Side-chain swaps in a minibinder against a Sphingobium methyltransferase

The target was a methyltransferase from Sphingobium sp. LB126, or possibly one domain of it: MPAGTVHVDFTEETGPECFAERLGEDAERLRGRRFAVINVWRPINGPMRDHPLALCDARTVEPKDLMVSRSISRTNDKGLRTADGKITAGEIYSVAFNPAHKWYYVPDMMPDEALLLKNYDSRRDGVARFSPHSAFADPTTPADALPRASIEVRTLAVW

The starting binder was: SEIEEFLEQALEWISRLMNLNDPEEVRLQLEGDDDDDSFRRVYRNSNGKRIFLDLSISRSRRRR

The two are predicted to dock like this:
């Protein structure tokens, strides 16, 4: 049972915003190309037993399961300017419970193993585009398990 | 360094997902800031494809 909020880091709206933001002036020249946002995540120490990361098989996720979760910041935090009514801060998908979802994780995950999390793909021909994920409380976690520690890199891949 | 090794491995995995099979077309080029916690990488191969990396380190904050 997941202990955290099941989510995908980007939505249909914020995926393309990531493309424009990261590419800056190059975004115009690369407009229209396929792109994906993929995170690579691994433990820093292992075996990871404290709140390991779980992934949902994207093929079991229906569009109705993805709910936009949006926050509007009214003060400068994270470097924003409280643009009046602008909603450019913090939009992700929350994932509604569905008993058909298939969840997976790597038991005792070691630092030489990694999970790849697809958070957005601009291709729309039936490929998986969003991979839900969540840390979860594993009831088999020993009382003396090291606290969870991980390293993650977010990539923007452009074909 | 351990961070550089992680980034090189990540680049290799992402390149395979993009079907980049020519090892000579896979070059690591670091373009980020001197801050180890966050930087941007521009990767280019002979096909003009680019990969940008934005490192974000997530650690347990049990220590307050």
């Amino acid at each position: 049972m997941p202990a955290g909020t099941v989510h995908v880091d980007f939505t249909e709206e914020t995926g393309p915003e990531c493309f424009a933001e990261r590419l800056g002036e190059d975004a115009e020249r690369l407009r229209g190309r396929r792109f994906a946002v993929i995170n690579v995540w691994r433990p820093i120490n292992g075996p990871m037993r404290d709140h390991p990361l779980a992934l949902c098989d994207a093929r079991t996720v229906e569009p109705k399961d993805l709910m936009v979760s949006r926050s509007i910041s009214r003060t400068n935090d994270k470097g924003l300017r409280t643009a009046d009514g602008k909603i450019t801060a913090g939009e992700i998908y929350s994932v509604a419970f569905n008993p058909a979802h298939k969840w997976y994780y790597v038991p005792d995950m070691m630092p030489d193993e990694a999970l790849l999390l697809k958070n957005y793909d601009s291709r729309r021909d039936g490929v998986a585009r969003f991979s839900p994920h969540s840390a979860f409380a594993d009831p088999t976690t020993p009382a003396d398990a090291l606290p969870r520690a991980s390293i993650e890199v977010r990539t923007l891949a452009v074909w | 360094s351990e961070i550089e090794e992680f980034l090189e491995q990540a680049l290799e995995w992402i390149s395979r997902l993009m079907n980049l099979n020519d090892p000579e077309e896979v070059r690591l080029q670091l373009e980020g800031d001197d801050d180890d916690d966050s930087f941007r990488r521009v990767y280019r191969n002979s096909n003009g494809k680019r990969i940008f990396l934005d490192l974000s380190i997530s650690r347990s904050r049990r220590r307050r």

All structures and outcomes described here were computed, and none was tested by experiment.

The first round combined F6M+R40N+L53Y. In the starting template, helical Phe6 lay against target Val40, Arg42, Ile151, Glu152 and Val153. On the binder's strands, Arg40 sat near the like-charged target Arg22, and Leu53 touched target Val153 and Thr155. The variant underperformed in silico and could not be placed reliably. Losing the well-surrounded aromatic ring may have hurt, though any of the swaps could be responsible.

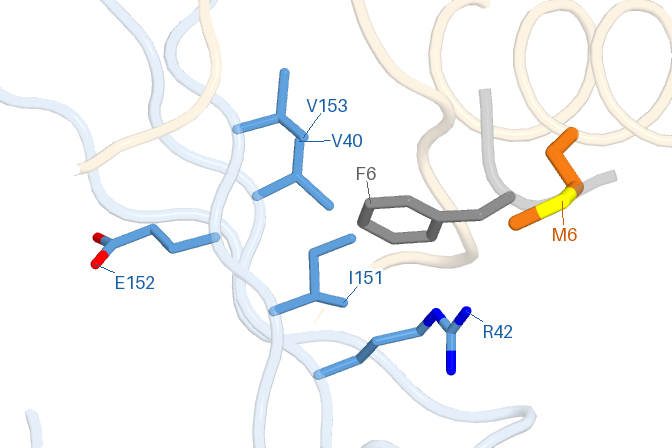
F6M beside target Val40, Arg42 and Ile151, with the old side chain gray, the new one orange and target residues blue. The close-ups each come from a single predicted structure, whose polar contacts are dashed; the discussion ignores those that don't recur across predictions.

Next came L53M+D54E, in the binder's second strand. Leu53 rested on target Val153 and Thr155, while Asp54 formed a salt bridge with target Arg22 and a backbone hydrogen bond with target Arg154. The variant performed about level with the template, which was kept. Both new residues preserved those contacts, as might be expected when hydrophobicity and charge are conserved.

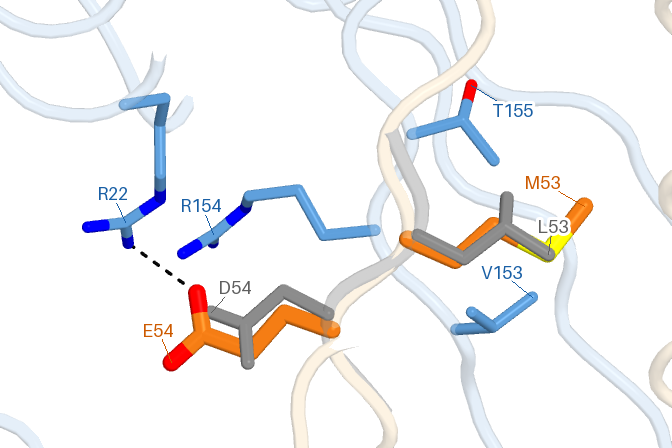
L53M+D54E with target Arg22, Val153, Arg154 and Thr155.

Round three, D54S+R62N, replaced the acid paired with target Arg22 and a tail arginine lying on target Pro147. It underperformed in silico, and no dependable binding mode emerged. Serine cannot form a salt bridge, which offers a plausible reason, although the tail swap was not tested separately.

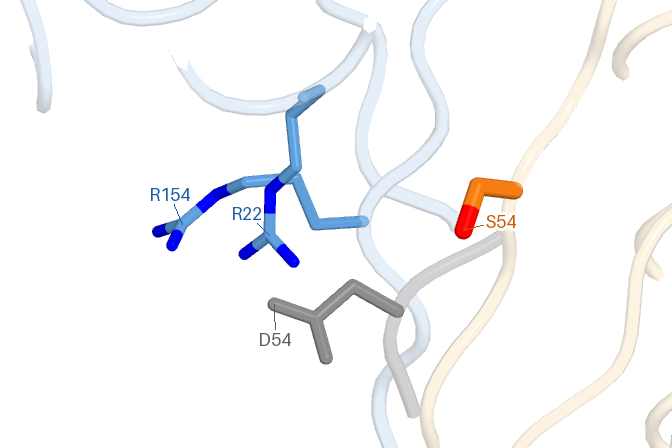
D54S laid onto the template's pose, near target Arg22 and Arg154.

In round four, I14S+L17E+L53P altered three hydrophobic residues. Binder Ile14 had contacted target Ile38, Val40 and Thr155, binder Leu17 had grazed target Ile38, Leu116 and Trp159, and binder Leu53 had met target Val153 and Thr155. The variant underperformed by a wide margin, with no trustworthy placement. Polar side chains probably suited this greasy surface poorly, and proline tends to disrupt a strand.

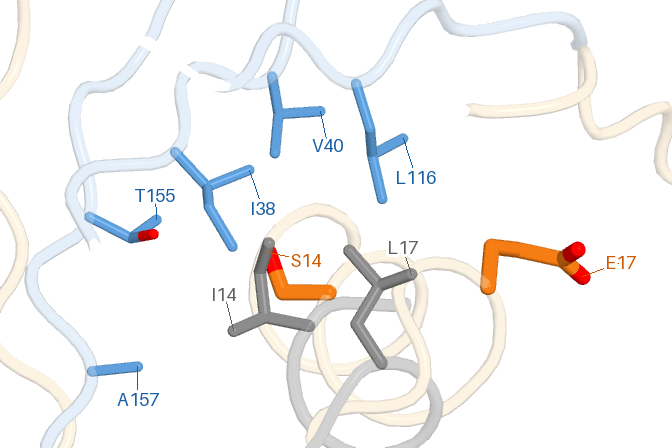
I14S+L17E facing target Ile38, Val40 and Leu116.

Round five tried R50Y+L53M. Binder Arg50 had bonded to the backbone of target Val158 and paired with target Asp26, but also lay near the positive target Arg29. Binder Leu53 still touched target Val153 and Thr155. This design outperformed the template in silico and replaced it. Tyr50 kept the backbone bond, hydrogen-bonded to target Arg29 and settled against target Leu30 and Val158. Met53 touched target Val153, and the backbone of binder Gly48 gained a bond to target Arg33. Exchanging charge repulsion for aromatic packing likely helped, although R50Y was never tested alone.

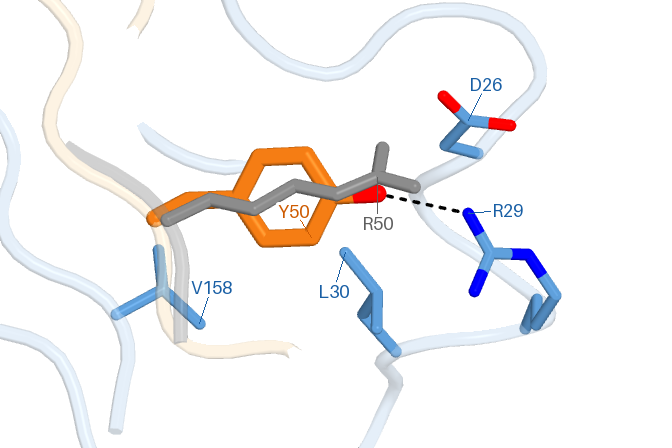
R50Y among target Asp26, Arg29, Leu30 and Val158.

E2Y+M18K+S56H followed. Binder Glu2 had formed a salt bridge with target Arg42, binder Met18 had covered target Ala157, Val158 and Trp159, and binder Ser56 had paired its backbone with target Glu152. The combination underperformed, and the binder shifted. Tyr2 now met target Trp159, Lys18 made no lasting contact, and His56 additionally reached target Asp77, Lys78 and Arg154. Losing the salt bridge and charging a hydrophobic position may have outweighed these additions.

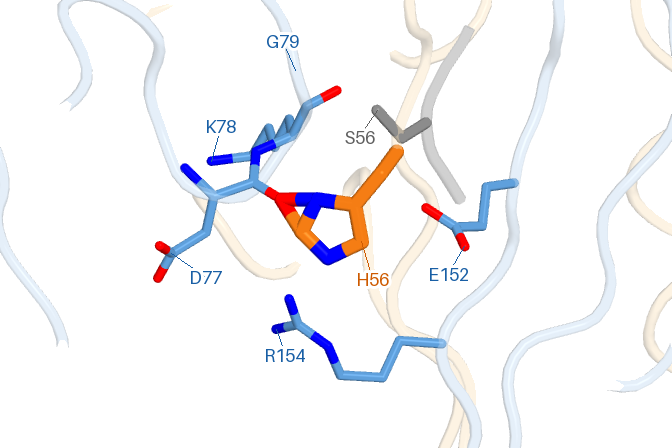
S56H with target Asp77, Lys78, Glu152 and Arg154.

Round seven, Y50T+M53Q, changed the tyrosine lying among target Arg29, Leu30 and Val158 and the methionine on target Val153. The result underperformed in silico. The binder adopted a different pose, in which neither new residue held onto the target. These strand positions seemed to need more nonpolar surface than threonine and glutamine together supplied.

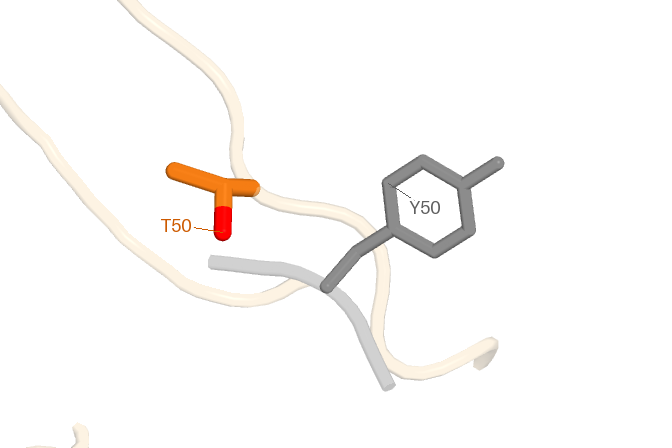
Y50T with the old binder laid onto the new pose and no target residue close enough to draw.

R63V+R64M, in round eight, replaced two tail arginines that had no stable target contact. The variant underperformed the template. Val63 reached target Pro147, while Met64 stayed free, so the contacts did not explain the decline.

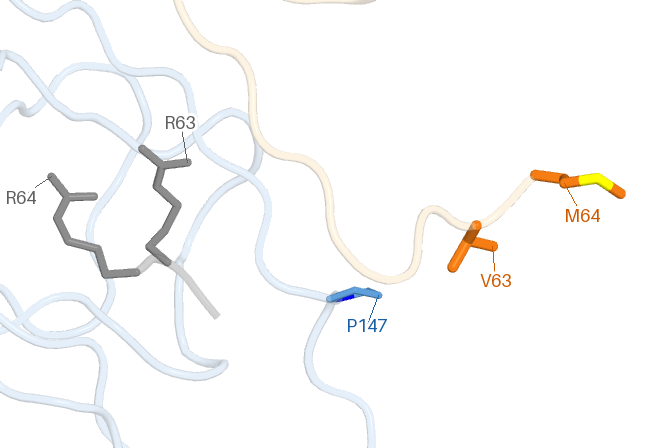
R63V+R64M near target Pro147, with the old binder laid onto the new pose.

Round nine introduced V26I+D54E. Val26 lay in a binder loop without a steady partner, and Asp54 engaged target Arg22 and Arg154. The pair outperformed in silico and was carried forward. Glu54 kept the salt bridge and backbone bond, and Ile26 remained unengaged. Binder Leu55 gained contact with target Val153, while binder Glu2 lost its salt bridge and binder Phe52 some packing. The longer acid may have reached target Arg22 more comfortably, but it had brought no gain in round two, leaving the credit uncertain.

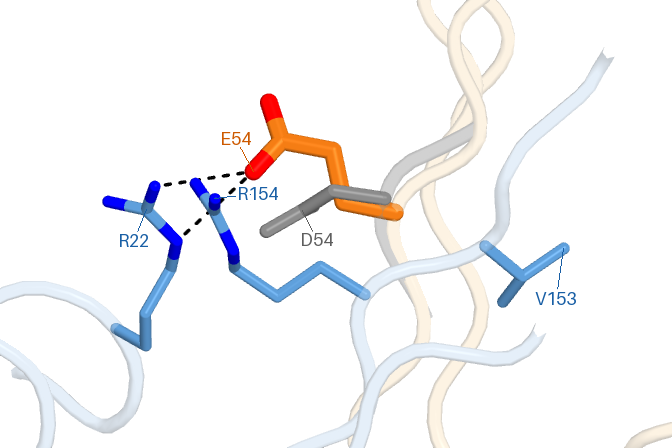
D54E beside target Arg22, Val153 and Arg154.

In round ten, L28D+S58D placed acids at Leu28, a loop residue without steady target contact, and Ser58, whose backbone bonded to target Ser150. This variant underperformed. Asp58 retained the bond and Asp28 found no partner, while binder Tyr50 lost its packing against target Val158 amid other rearrangements. Charging position 28 may have disturbed the binder's own fold.

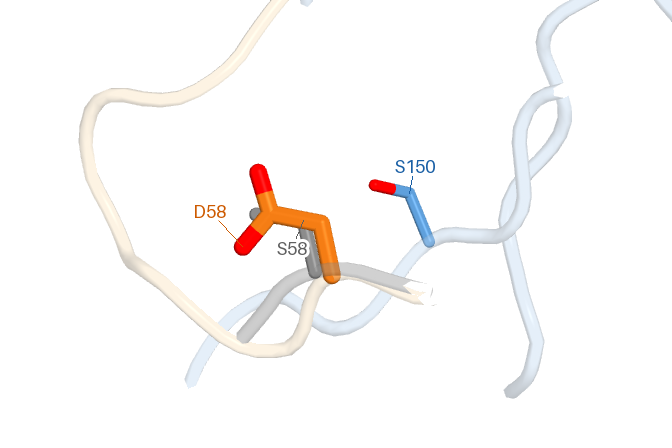
S58D opposite target Ser150.

Round eleven tested M18I+L55A. Binder Met18 lay over target Ala157, Val158 and Trp159, and binder Leu55 against target Ile151 and Val153. The design outperformed in silico and became the template. Ile18 held target Ala157 and Trp159, whereas Ala55 only brushed target Glu152 and Val153. Binder Glu2 regained its salt bridge to target Arg42, and binder Phe6 reached target Trp41. A smaller strand residue or a branched helix residue may have let the helix seat better.

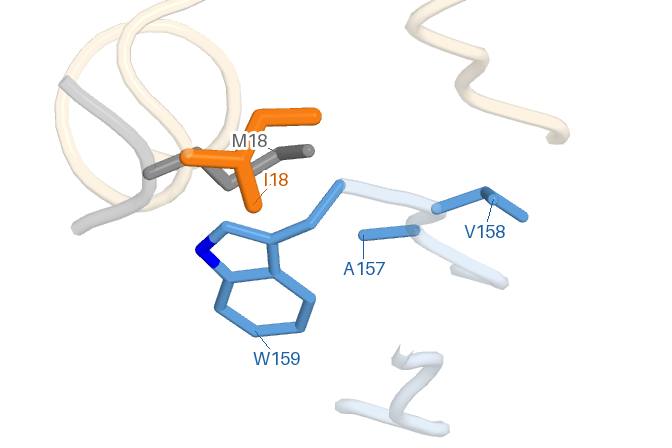
M18I against target Ala157, Val158 and Trp159.

D37R+N45D+S58D came next. Binder Asp37, in a loop, and Asn45, in the first strand, had no persistent target contacts, while Ser58 bonded to the backbone of target Ser150. Together the swaps outperformed the template and were adopted. Their contacts were unchanged, and binder Ser60 lost its backbone bond to target Arg148, so the interface offered no clear explanation. S58D had now appeared in both a loss and a gain.

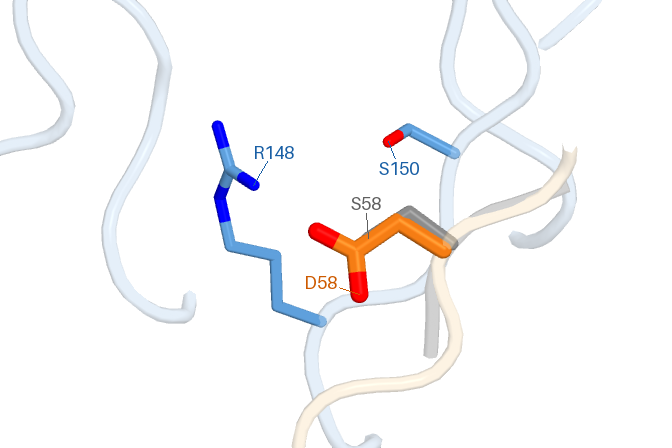
S58D with target Arg148 and Ser150.

Round thirteen, L7A+L20M, changed a helix leucine resting on target Val153 and a loop leucine with no regular partner. The outcome was essentially a tie in silico, and the template stayed. Ala7 scarcely reached target Val153, and Met20 remained free, suggesting that bulk at position 7 was dispensable.

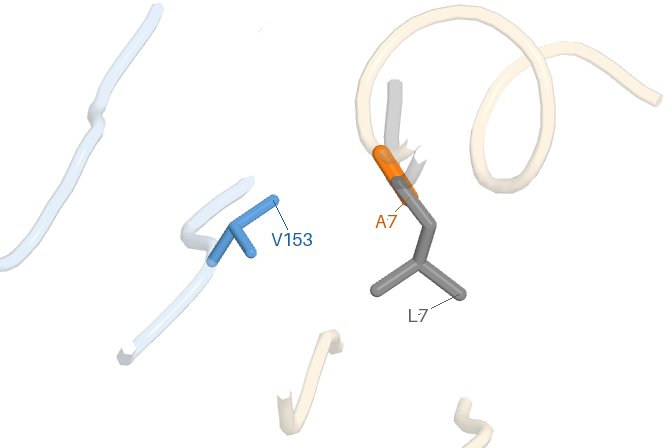
L7A beside target Val153.

In round fourteen, I3L+E54D altered the helix residue Ile3, which touched target Ile151, and shortened the acid paired with target Arg22. The variant underperformed, with a shifted pose. Leu3 only skimmed target Ile151, while Asp54 kept both salt bridge and backbone bond. Looser helix packing or the acid's shorter reach could have been the cause.

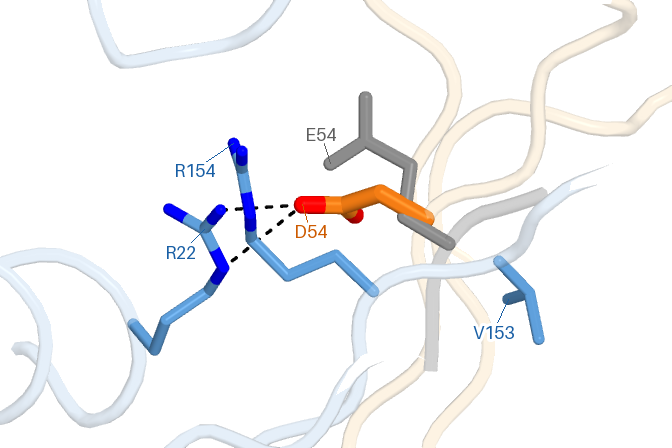
E54D with target Arg22, Val153 and Arg154.

R27Y+E54D shortened the same partner of target Arg22 and replaced Arg27, a binder loop residue without lasting target contact. It underperformed heavily in silico. In a different pose, Tyr27 lay against target Leu23, Leu30 and Leu156 and hydrogen-bonded to target Asp26, while Asp54 lost its partners. The new tyrosine may have competed for the patch that binder Tyr50 occupied in the template.

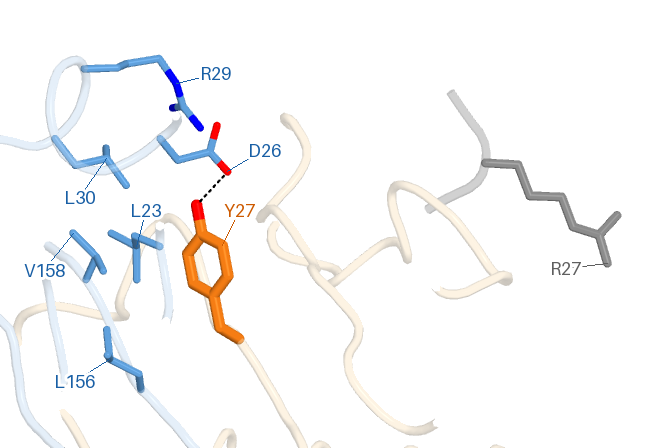
R27Y among target Leu23, Asp26, Leu30 and Leu156, with the old binder laid onto the new pose.

Round sixteen made the strand swaps R44F+F52V. Binder Arg44 sat near the like-charged target Arg29, and binder Phe52 leaned on target Arg22 while bonding to the backbone of target Leu156. The pair underperformed the template. Phe44 made no stable contact, and Val52 kept the bond and touched both target residues. Any relief of repulsion was perhaps outweighed by losing the broad ring at position 52.

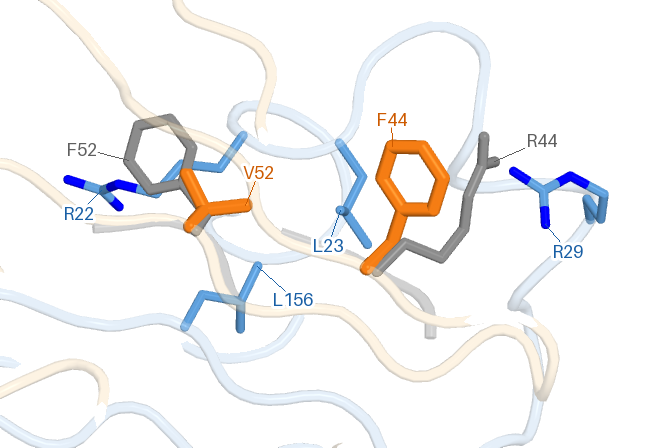
R44F+F52V near target Arg22, Leu23, Arg29 and Leu156.

Round seventeen applied I51L+A55G to the second strand, where Ile51 lightly touched target Leu156 and Ala55 grazed target Glu152 and Val153. In silico, the variant underperformed. Leu51 gained target Ala157 and Gly55 remained marginal, but binder Ile14 lost target Thr155 and binder Tyr50 lost target Leu23. Glycine's flexibility may have loosened the strand, though its effect was not isolated.

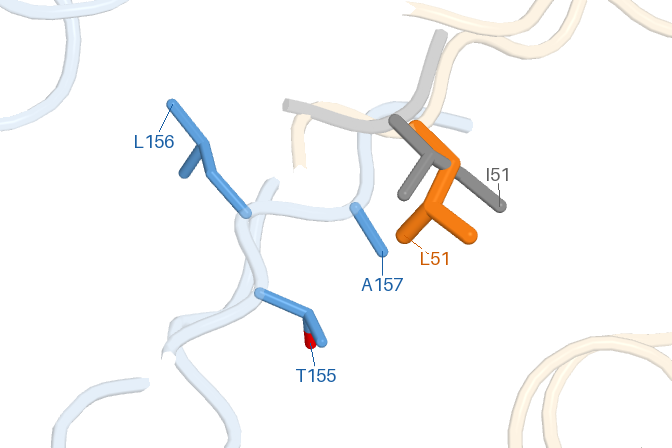
I51L beside target Thr155, Leu156 and Ala157.

The best design came from round twelve and carried M18I+V26I+D37R+N45D+R50Y+L53M+D54E+L55A+S58D. It far outperformed the starting binder in silico, with a confidently predicted interface. Its sequence was: SEIEEFLEQALEWISRLINLNDPEEIRLQLEGDDDDRSFRRVYRDSNGKYIFMEASIDRSRRRR

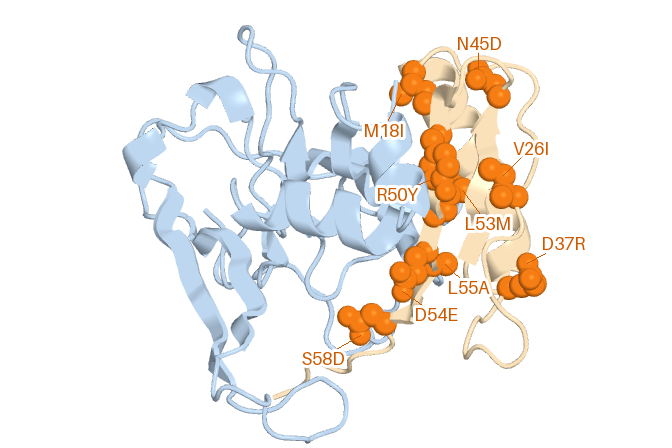
The final complex, with the target pale blue, the binder pale orange and side chains that differ from the start as orange spheres.

The predictions favored a binder whose strand paired with the target's, through backbone bonds from binder positions 50, 52, 54, 56 and 58 to target Val158, Leu156, Arg154, Glu152 and Ser150. Along that strand, the preferred designs had tyrosine at 50 against target Leu23, Asp26 and Leu30, an aromatic ring at 52, a hydrophobic residue at 53, an acid at 54 for target Arg22, and alanine at 55. On the binder's helix, Phe6, Ala10, Trp13, Ile14 and Ile18 covered the nonpolar surface around target Ile38, Val40, Val153 and Trp159, with binder Glu2 pairing with target Arg42.

Since swaps always came in groups, the cautions are inferences. The predictions disfavored designs with polar replacements at binder positions 14, 18 or 53, no ring at 6, 50 or 52, no acid at 54, proline or glycine within the pairing strand, or a loop aromatic able to compete for the tyrosine's patch.